The target is a DUF1801 domain-containing protein from an Actinomycetes bacterium: MDDYLAKVDPAGASTVRAMFATITEAHPELRPVIAWNQPMLRREDDYVFGVSVQTRHILLAPWGGRALEAATPLLDGYKVNIKTVQVPLDWDVDRSILLAMVENRLAELDEDVA

The starting binder is an antibody Fv: VH: EVQLVQSGAEVKKPGASVKVSCKASGYEFYDEIVYWVRQAPGQGLEWIGEIETVFFASNFNEKFKSRATLTVDTSTSTAYLELSSLRSEDTAVYYCARGISFKYWGQGTLVTVSS VL: DIQMTQSPSSLSASVGDRVTITCKASQNINKYVAWFQQKPGKAPKGLIRSASRLLSGVPSRFSGSGSGTDFTLTISSLQPEDFATYYCQQNYGNGWTFGQGTKVEIK

A model of the two together, with the target as the first chain:
């Protein structure tokens, strides 16, 4: 984690730390890791949430089929891609957006689906 | 029902390349990781690598990193493994796997490399 | 790289026996071990993840335990359909590593 964040824009690094702190405060079972050279949150061996720090923005990447859609009512004014949401490097972290994504993924994982 | 259907068996000469496909259908479509594993005749399981479909990043067993490529065509829900510079020791059954808790496996693709 | 070593390589047992298979990691991997069953000519099937969590649809006679470096798969009462090769697998580190497998044969 620290090695990754040392190599990105300092504002982006600060924002990623704030996002992960916000999420892990609410869901302390989530474990921060680096996977595919990206910051990720895992529950056990399942991936829940990830980010990618780009040159001019951060991509939020909720995992699962429902988490991004569940957050859609909160995403007015954001650039939304198929599986990601773009936020500024110095984003004022929105707890409601993060928890909508994470909690929907956790609910998906808790269903005994297939 | 989630199903992973792999392409058919391949026979290749040393030095050639092979491209194995893995088509997903059903609920599995929401899972972001495709895993690739192989099993040589009479041998155990060997992890080749994995690709995630959010950023399309791959992670490889170092043994394969220089020769393996993983891709996904999201429009057809099909993952691909390409392995180049084939050698006789690459003869194996190649599996794809997906799903929460590694639940779904393809039927396997036999790749035979012989001169 | 994290090595996973299974014991025994093979065993013979009777229907109804308690079967125990062990797996040792070359470093502390917390609880991030899965167990798989594979029958001849078939793809592997997941049994257990996170050392002790039984996957959906897996019979309750299967159980897993352990943390750190030492892990165990137990079949409490072996059934004819449990006749297979079993693999442990770590997913703590960078990528997967499988144990070499344990073949369970009926006496």
């Amino acid at each position: 984690m620290d090695d990754y964040l040392a190599k990105v824009d300092p504002a982006g690094a600060s924002t990623v730390r704030a996002m992960f702190a916000t999420i892990t405060e609410a869901h302390p079972e989530l474990r921060p890791v680096i996977a595919w050279n990206q910051p990720m949150l895992r529950r056990e061996d399942d991936y829940v949430f990830g980010v990618s720090v780009q040159t001019r923005h951060i991509l939020l990447a909720p995992w699962g089929g429902r988490a991004l859609e569940a957050a859609t009512p909160l995403l007015d004014g954001y650039k939304v891609n198929i599986k990601t949401v773009q936020v500024p490097l110095d984003w004022d972290v929105d707890r409601s957006i993060l928890l909508a994504m994470v909690e929907n993924r956790l609910a998906e994982l808790d269903e005994d689906v297939a | 029902e989630v199903q992973l259907v792999q392409s058919g068996a391949e026979v290749k000469k040393p030095g050639a390349s092979v491209k194995v496909s893995c088509k997903a259908s059903g609920y599995e479509f929401y899972d972001e990781i495709v895993y690739w594993v192989r099993q040589a005749p009479g041998q155990g399981l060997e992890w080749i690598g994995e690709i995630e479909t959010v950023f399309f990043a791959s992670n490889f067993n170092e043994k394969f990193k220089s020769r393996a490529t993983l891709t996904v065509d999201t429009s057809t829900s099909t993952a691909y493994l390409e392995l180049s510079s084939l050698r006789s020791e690459d003869t194996a059954v190649y599996y794809c796997a997906r799903g929460i808790s590694f639940k779904y496996w393809g039927q396997g693709t036999l790749v035979t490399v012989s001169s | 790289d994290i090595q996973m070593t299974q014991s025994p390589s093979s065993l013979s047992a009777s229907v109804g026996d308690r079967v125990t298979i062990t797996c040792k990691a070359s470093q502390n991997i917390n609880k991030y071990v899965a167990w798989f069953q594979q029958k001849p000519g078939k793809a592997p099937k997941g049994l257990i993840r996170s050392a002790s969590r039984l996957l959906s649809g897996v019979p309750s006679r299967f159980s897993g335990s352990g943390s750190g470096t030492d892990f165990t798969l137990t079949i409490s009462s072996l059934q004819p359909e449990d006749f297979a090769t079993y693999y442990c697998q770590q997913n703590y580190g960078n990528g997967w590593t499988f144990g070499q497998g344990t073949k369970v044969e009926i006496k």

The prefixes H: and L: mark the binder's heavy and light chains, each numbered sequentially, and unprefixed residues belong to the target. At the site, the heavy chain meets an aromatic patch formed by Trp36, Tyr47 and Trp63, along with nearby Lys83. The light chain faces an acidic stretch, Glu44 to Asp46. All structures and binding effects here are model predictions, and experiments might show otherwise.

## H:Ile33 and H:Glu50

Leucine in place of H:Ile33, with proline in place of H:Glu50, is predicted to weaken binding relative to the starting design, the first incumbent. Isoleucine, in CDR-H1, touches Trp36, Tyr47 and Trp63, whereas leucine misses Tyr47. Proline keeps the glutamate's contact with Trp36. Either replacement could be responsible.

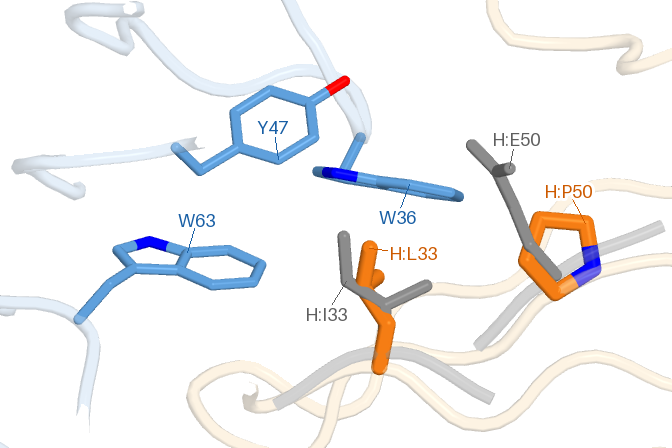
Leucine at H:33 and proline at H:50 near Trp36, Tyr47 and Trp63, with old side chains gray, new ones orange and target residues blue. In every panel, a dashed line is a polar contact in that particular model; the description keeps to bonds found in a majority of the models.

## H:Lys103

With glutamate in place of H:Lys103, the variant is less likely to bind, by the model. Neither residue at this CDR-H3 position makes lasting contact with the target, so contacts do not explain the result.

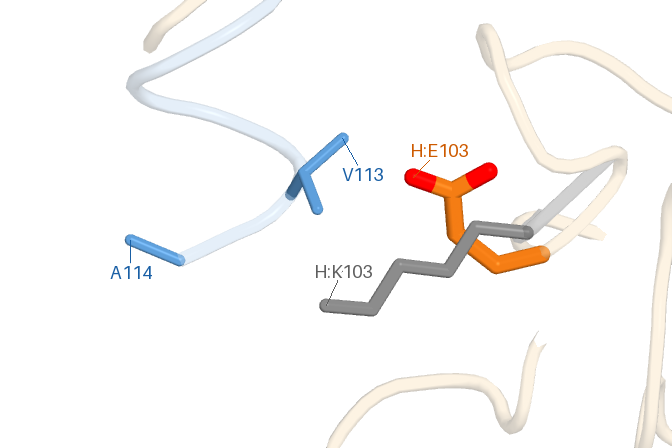
Glutamate in place of H:Lys103, shown with Val113 and Ala114.

## H:Ile33 and H:Phe102

Arginine in place of H:Ile33 and aspartate in place of H:Phe102 are together predicted to weaken binding. Arginine forms a salt bridge with Asp45 but leaves Trp63, while neighboring H:Glu32 trades Trp63 and Lys83 for Arg105. Position H:102 has no stable target contact either way.

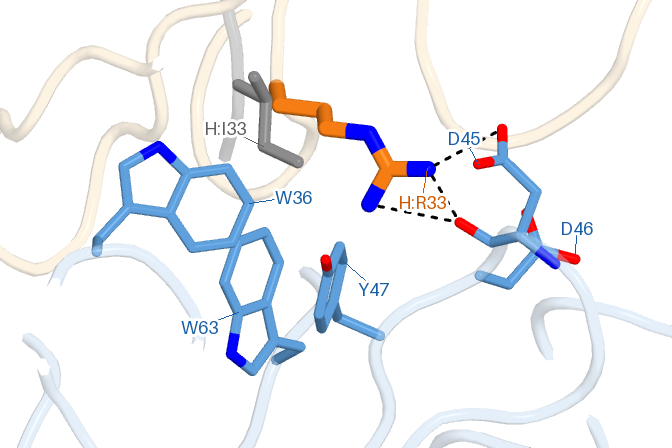
Arginine at H:33 with Trp36, Asp45, Asp46, Tyr47 and Trp63.

## H:Glu52, H:Ala57 and H:Asn59

This CDR-H2 variant has tryptophan in place of H:Glu52, valine in place of H:Ala57 and isoleucine in place of H:Asn59. It is less likely to bind, by the model. All three lie against Trp36, and tryptophan also reaches Gln38, Met40 and Ala61. However, H:Phe55 loses Val51, so the added bulk may disturb the loop's fit.

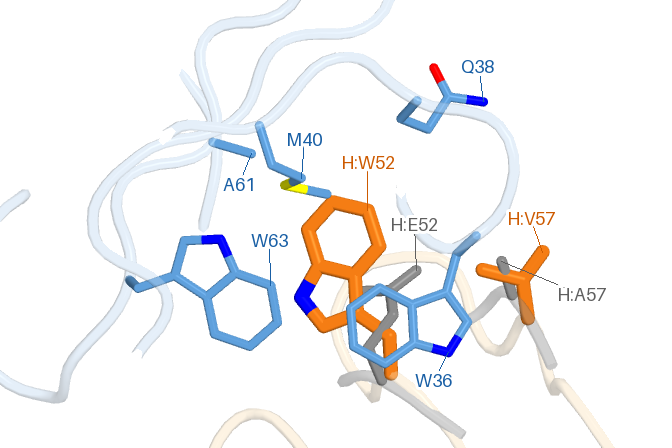
Tryptophan at H:52 and valine at H:57 with Trp36, Gln38, Met40, Ala61 and Trp63.

## H:Tyr27, L:Arg49 and L:Ser56

Phenylalanine in place of H:Tyr27, glutamine in place of L:Arg49 and arginine in place of L:Ser56 are predicted to weaken binding greatly. The framework residue L:Arg49 forms salt bridges with Asp45 and Asp46, and glutamine offers only a neutral hydrogen bond and packing with Asp45. The new arginine reaches Glu111 and Ala114, while H:27 stays clear of the target. The lost charge pairing is a plausible cause.

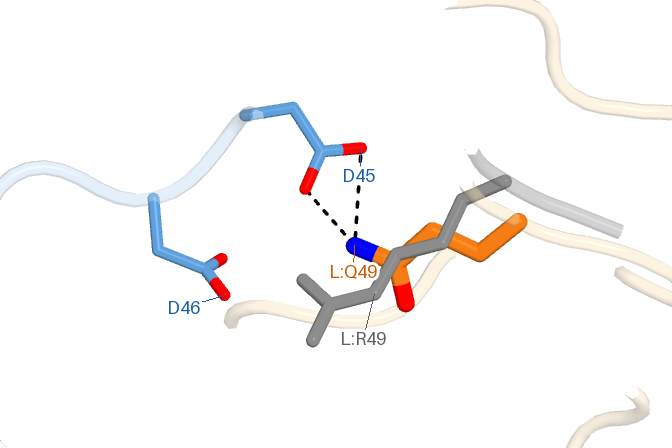
Glutamine at L:49 with Asp45 and Asp46.

## L:Arg49

Histidine in place of L:Arg49 makes the design less likely to bind, by the model. Shorter and mostly uncharged, histidine only grazes Glu44 and Asp45, and the salt bridges vanish. This single replacement suggests that the acidic stretch favors a long, positive side chain here.

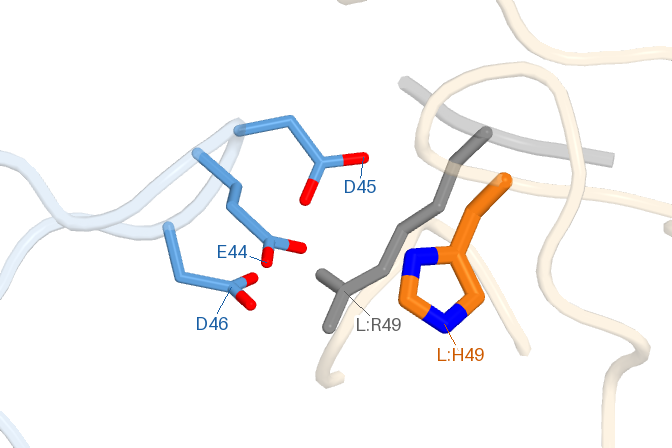
Histidine at L:49 with Glu44, Asp45 and Asp46.

## H:Glu32

Glycine in place of H:Glu32 is predicted to weaken binding. Glutamate rests against Trp63, hydrogen-bonds to the Gly64 backbone and pairs with Lys83. Glycine merely brushes Trp63, and the missing carboxylate probably accounts for much of the loss.

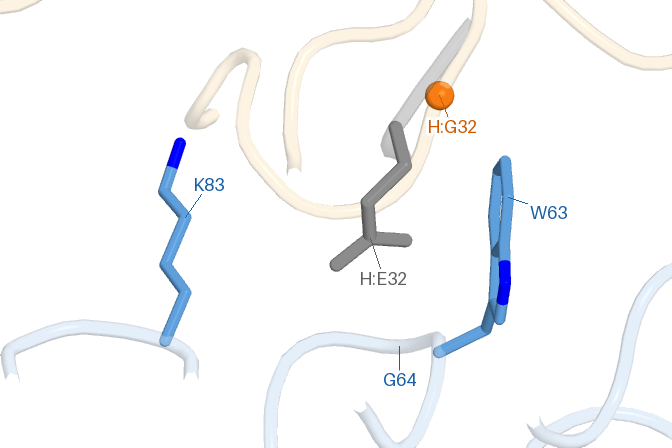
Glycine at H:32 with Trp63, Gly64 and Lys83.

## H:Phe29 and H:Ala57

Proline in place of H:Phe29, with leucine in place of H:Ala57, is predicted to strengthen binding, and this variant becomes the incumbent. Position H:29, previously out of contact, gains a backbone hydrogen bond with Gly65. Leucine extends the alanine's packing from Trp36 to Gln38. A stiffer CDR-H1 and fuller packing may both help, but their effects cannot be separated.

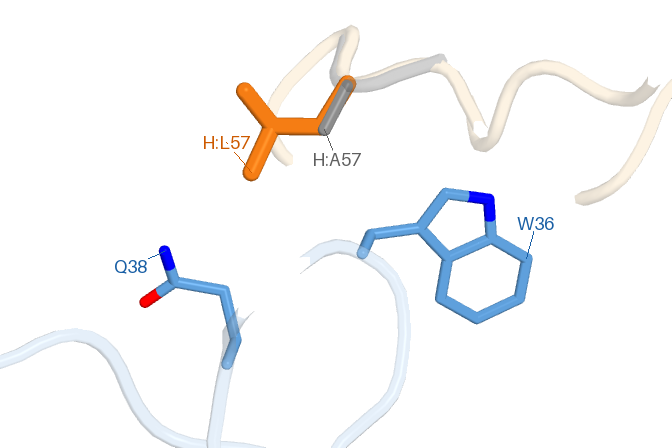
Leucine at H:57 with Trp36 and Gln38.

## H:Glu52

Glutamine in place of H:Glu52 leaves predicted binding about the same, and the incumbent stays. Both residues lie against Trp36 and Trp63, although H:Val54 loses touch with Lys83. The charge at H:52 appears dispensable.

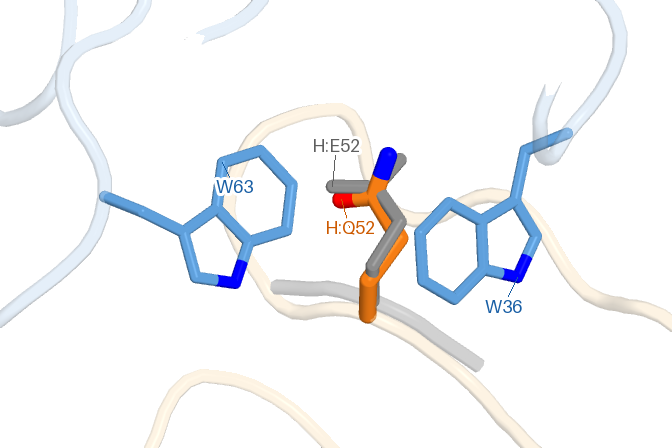
Glutamine at H:52 with Trp36 and Trp63.

## H:Leu57, H:Tyr104 and L:Tyr32

A variant with tyrosine in place of H:Leu57, asparagine in place of H:Tyr104 and tryptophan in place of L:Tyr32 is less likely to bind, by the model. Tyrosine keeps the leucine's partners, and H:104 remains off the interface. Tryptophan adds contact with Arg31, while L:Lys31 loses its salt bridge with Glu44. No single cause stands out.

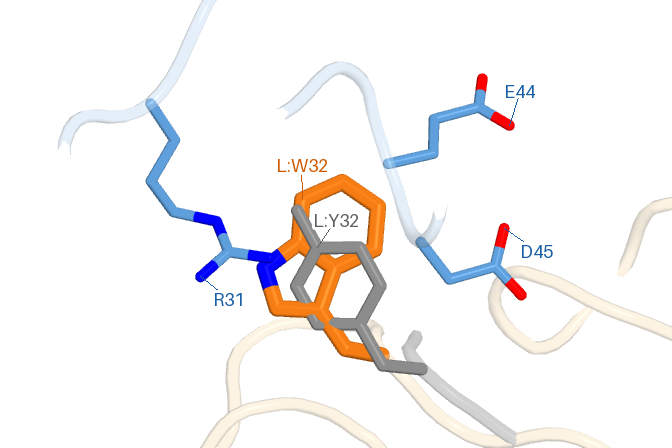
Tryptophan at L:32 with Arg31, Glu44 and Asp45.

## L:Lys31

Arginine in place of L:Lys31 makes little difference to predicted binding and is not kept. The lysine's salt bridge with Glu44 disappears, and arginine finds no lasting partner. That CDR-L1 bridge seems to contribute little, perhaps because it is exposed to water.

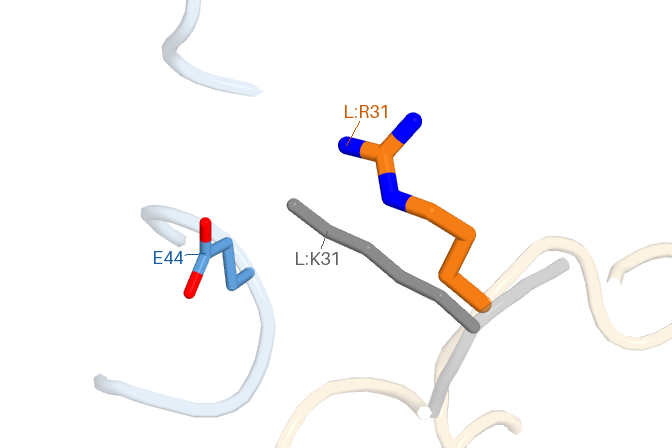
Arginine at L:31 with Glu44.

## H:Ile33

With proline in place of H:Ile33, the design is far less likely to bind, by the model. Proline still touches Trp36, Tyr47 and Trp63, but H:Glu32 loses Trp63 and Lys83, and H:Tyr30 loses a hydrogen bond to Arg105. The constrained backbone may reshape CDR-H1, and new salt bridges from the loop evidently do not compensate.

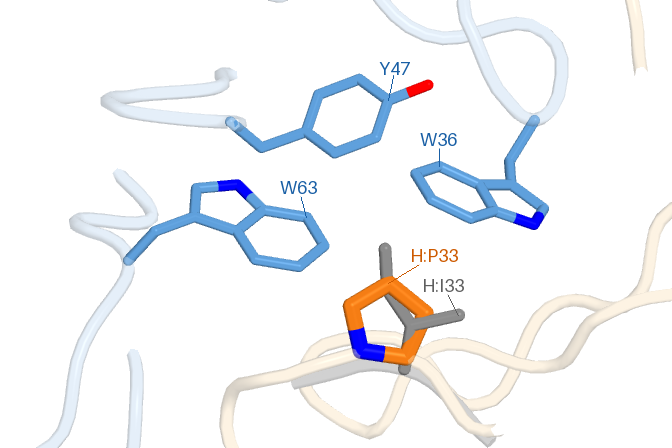
Proline at H:33 with Trp36, Tyr47 and Trp63.

## H:Ile33 and H:Ile100

Methionine in place of H:Ile33, combined with valine in place of H:Ile100, is predicted to weaken binding sharply. Methionine keeps the same aromatic partners, though it is more flexible than isoleucine. In CDR-H3, the shorter valine scarcely reaches Leu109, against which H:Ile100 rests. Looser packing at either position could explain the drop.

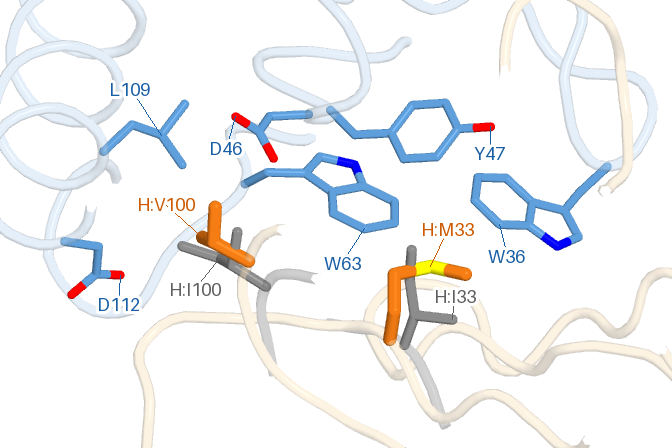
Methionine at H:33 and valine at H:100 with Trp36, Asp46, Tyr47, Trp63, Leu109 and Asp112.

## L:Tyr32

Leucine in place of L:Tyr32 makes the variant more likely to bind, by the model, and it becomes the incumbent. Tyrosine lies against Glu44, whereas leucine also touches Asp45. The smaller side chain may fit this loop more closely. The gain comes even though L:Lys31 loses its bridge with Glu44.

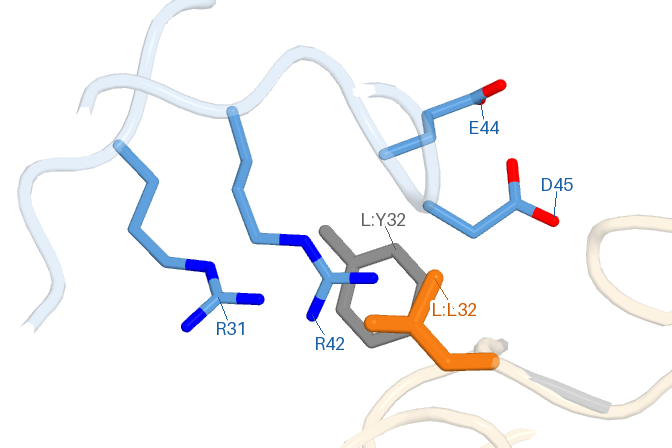
Leucine at L:32 with Arg31, Arg42, Glu44 and Asp45.

## H:Tyr30, H:Glu32 and H:Glu52

Asparagine in place of H:Tyr30, aspartate in place of H:Glu32 and glutamine in place of H:Glu52 are predicted to strengthen binding, and all three carry forward. Position H:30 exchanges packing against Gly64 and Gly65 for hydrogen bonds with Arg105 and Asp112. Aspartate preserves the links to Trp63, the Gly64 backbone and Lys83, while H:Asp31 gains a salt bridge with Arg105. Glutamine keeps both tryptophan contacts and made little difference alone, which points tentatively to the CDR-H1 pair.

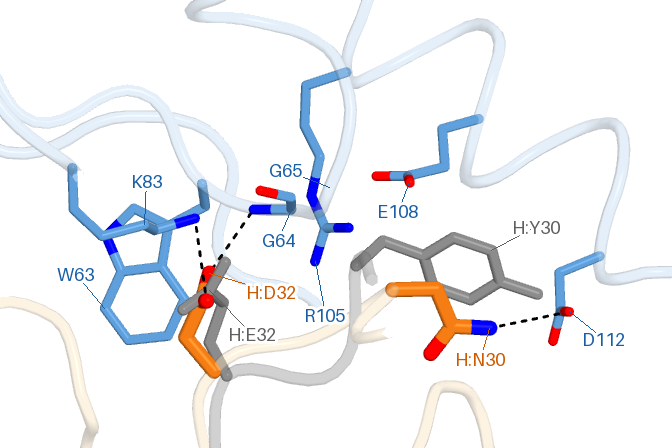
Asparagine at H:30 and aspartate at H:32 with Trp63, Gly64, Gly65, Lys83, Arg105, Glu108 and Asp112.

## H:Ile33 and H:Gln52

Phenylalanine in place of H:Ile33 and valine in place of H:Gln52 leave the design much less likely to bind, by the model. Both keep their aromatic partners, but H:Val54 loses Lys83 and H:Leu57 loses a backbone hydrogen bond with Trp36. The altered shapes may shift CDR-H2.

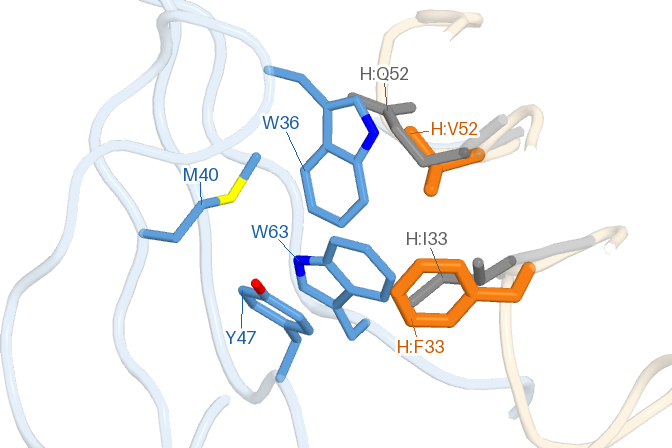
Phenylalanine at H:33 and valine at H:52 with Trp36, Met40, Tyr47 and Trp63.

## The final design

The best design carries H:Pro29, H:Asn30, H:Asp32, H:Gln52, H:Leu57 and L:Leu32. It is far more likely to bind than the starting design, by the model, and its interface is predicted with confidence.

Its sequence is: VH: EVQLVQSGAEVKKPGASVKVSCKASGYEPNDDIVYWVRQAPGQGLEWIGEIQTVFFLSNFNEKFKSRATLTVDTSTSTAYLELSSLRSEDTAVYYCARGISFKYWGQGTLVTVSS VL: DIQMTQSPSSLSASVGDRVTITCKASQNINKLVAWFQQKPGKAPKGLIRSASRLLSGVPSRFSGSGSGTDFTLTISSLQPEDFATYYCQQNYGNGWTFGQGTKVEIK

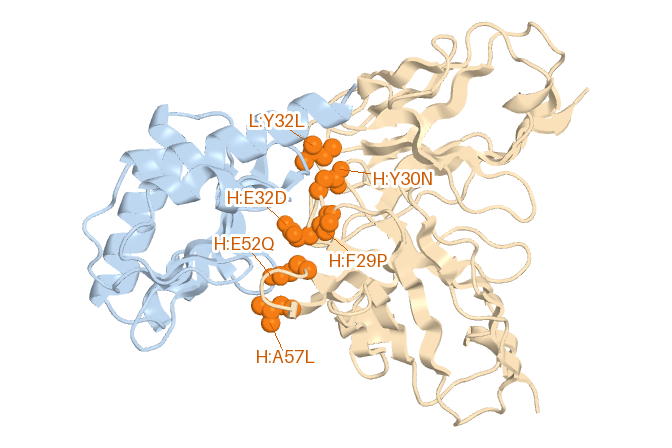
The final complex, with the target pale blue, the binder pale orange and side chains that differ from the start as orange spheres.

## What the target wants

At the aromatic patch, the predictions favor isoleucine at H:33. Every variant that changes it fares worse, although only proline is tested alone. Glutamine or glutamate suits H:52, and leucine at H:57 belongs to a favored pair. H:Phe55 and H:Ile100 supply further hydrophobic contact, at Val51 and Leu59 and at Leu109 respectively, though neither is tested alone.

Around this patch, the predictions favor an acidic side chain at H:32 for Lys83 and the Gly64 backbone, and probably a small polar one at H:30 beside Arg105 and Asp112. The acidic stretch prefers arginine at L:49 and leucine over tyrosine at L:32, while the salt bridge from L:31 appears expendable.

The changes to avoid are removing the charge at H:32 or L:49, placing proline at H:33 and reversing the charge at H:103. Larger aromatic replacements appear only in variants with weaker predicted binding, so reaching more of the target is not by itself a sign of a better design.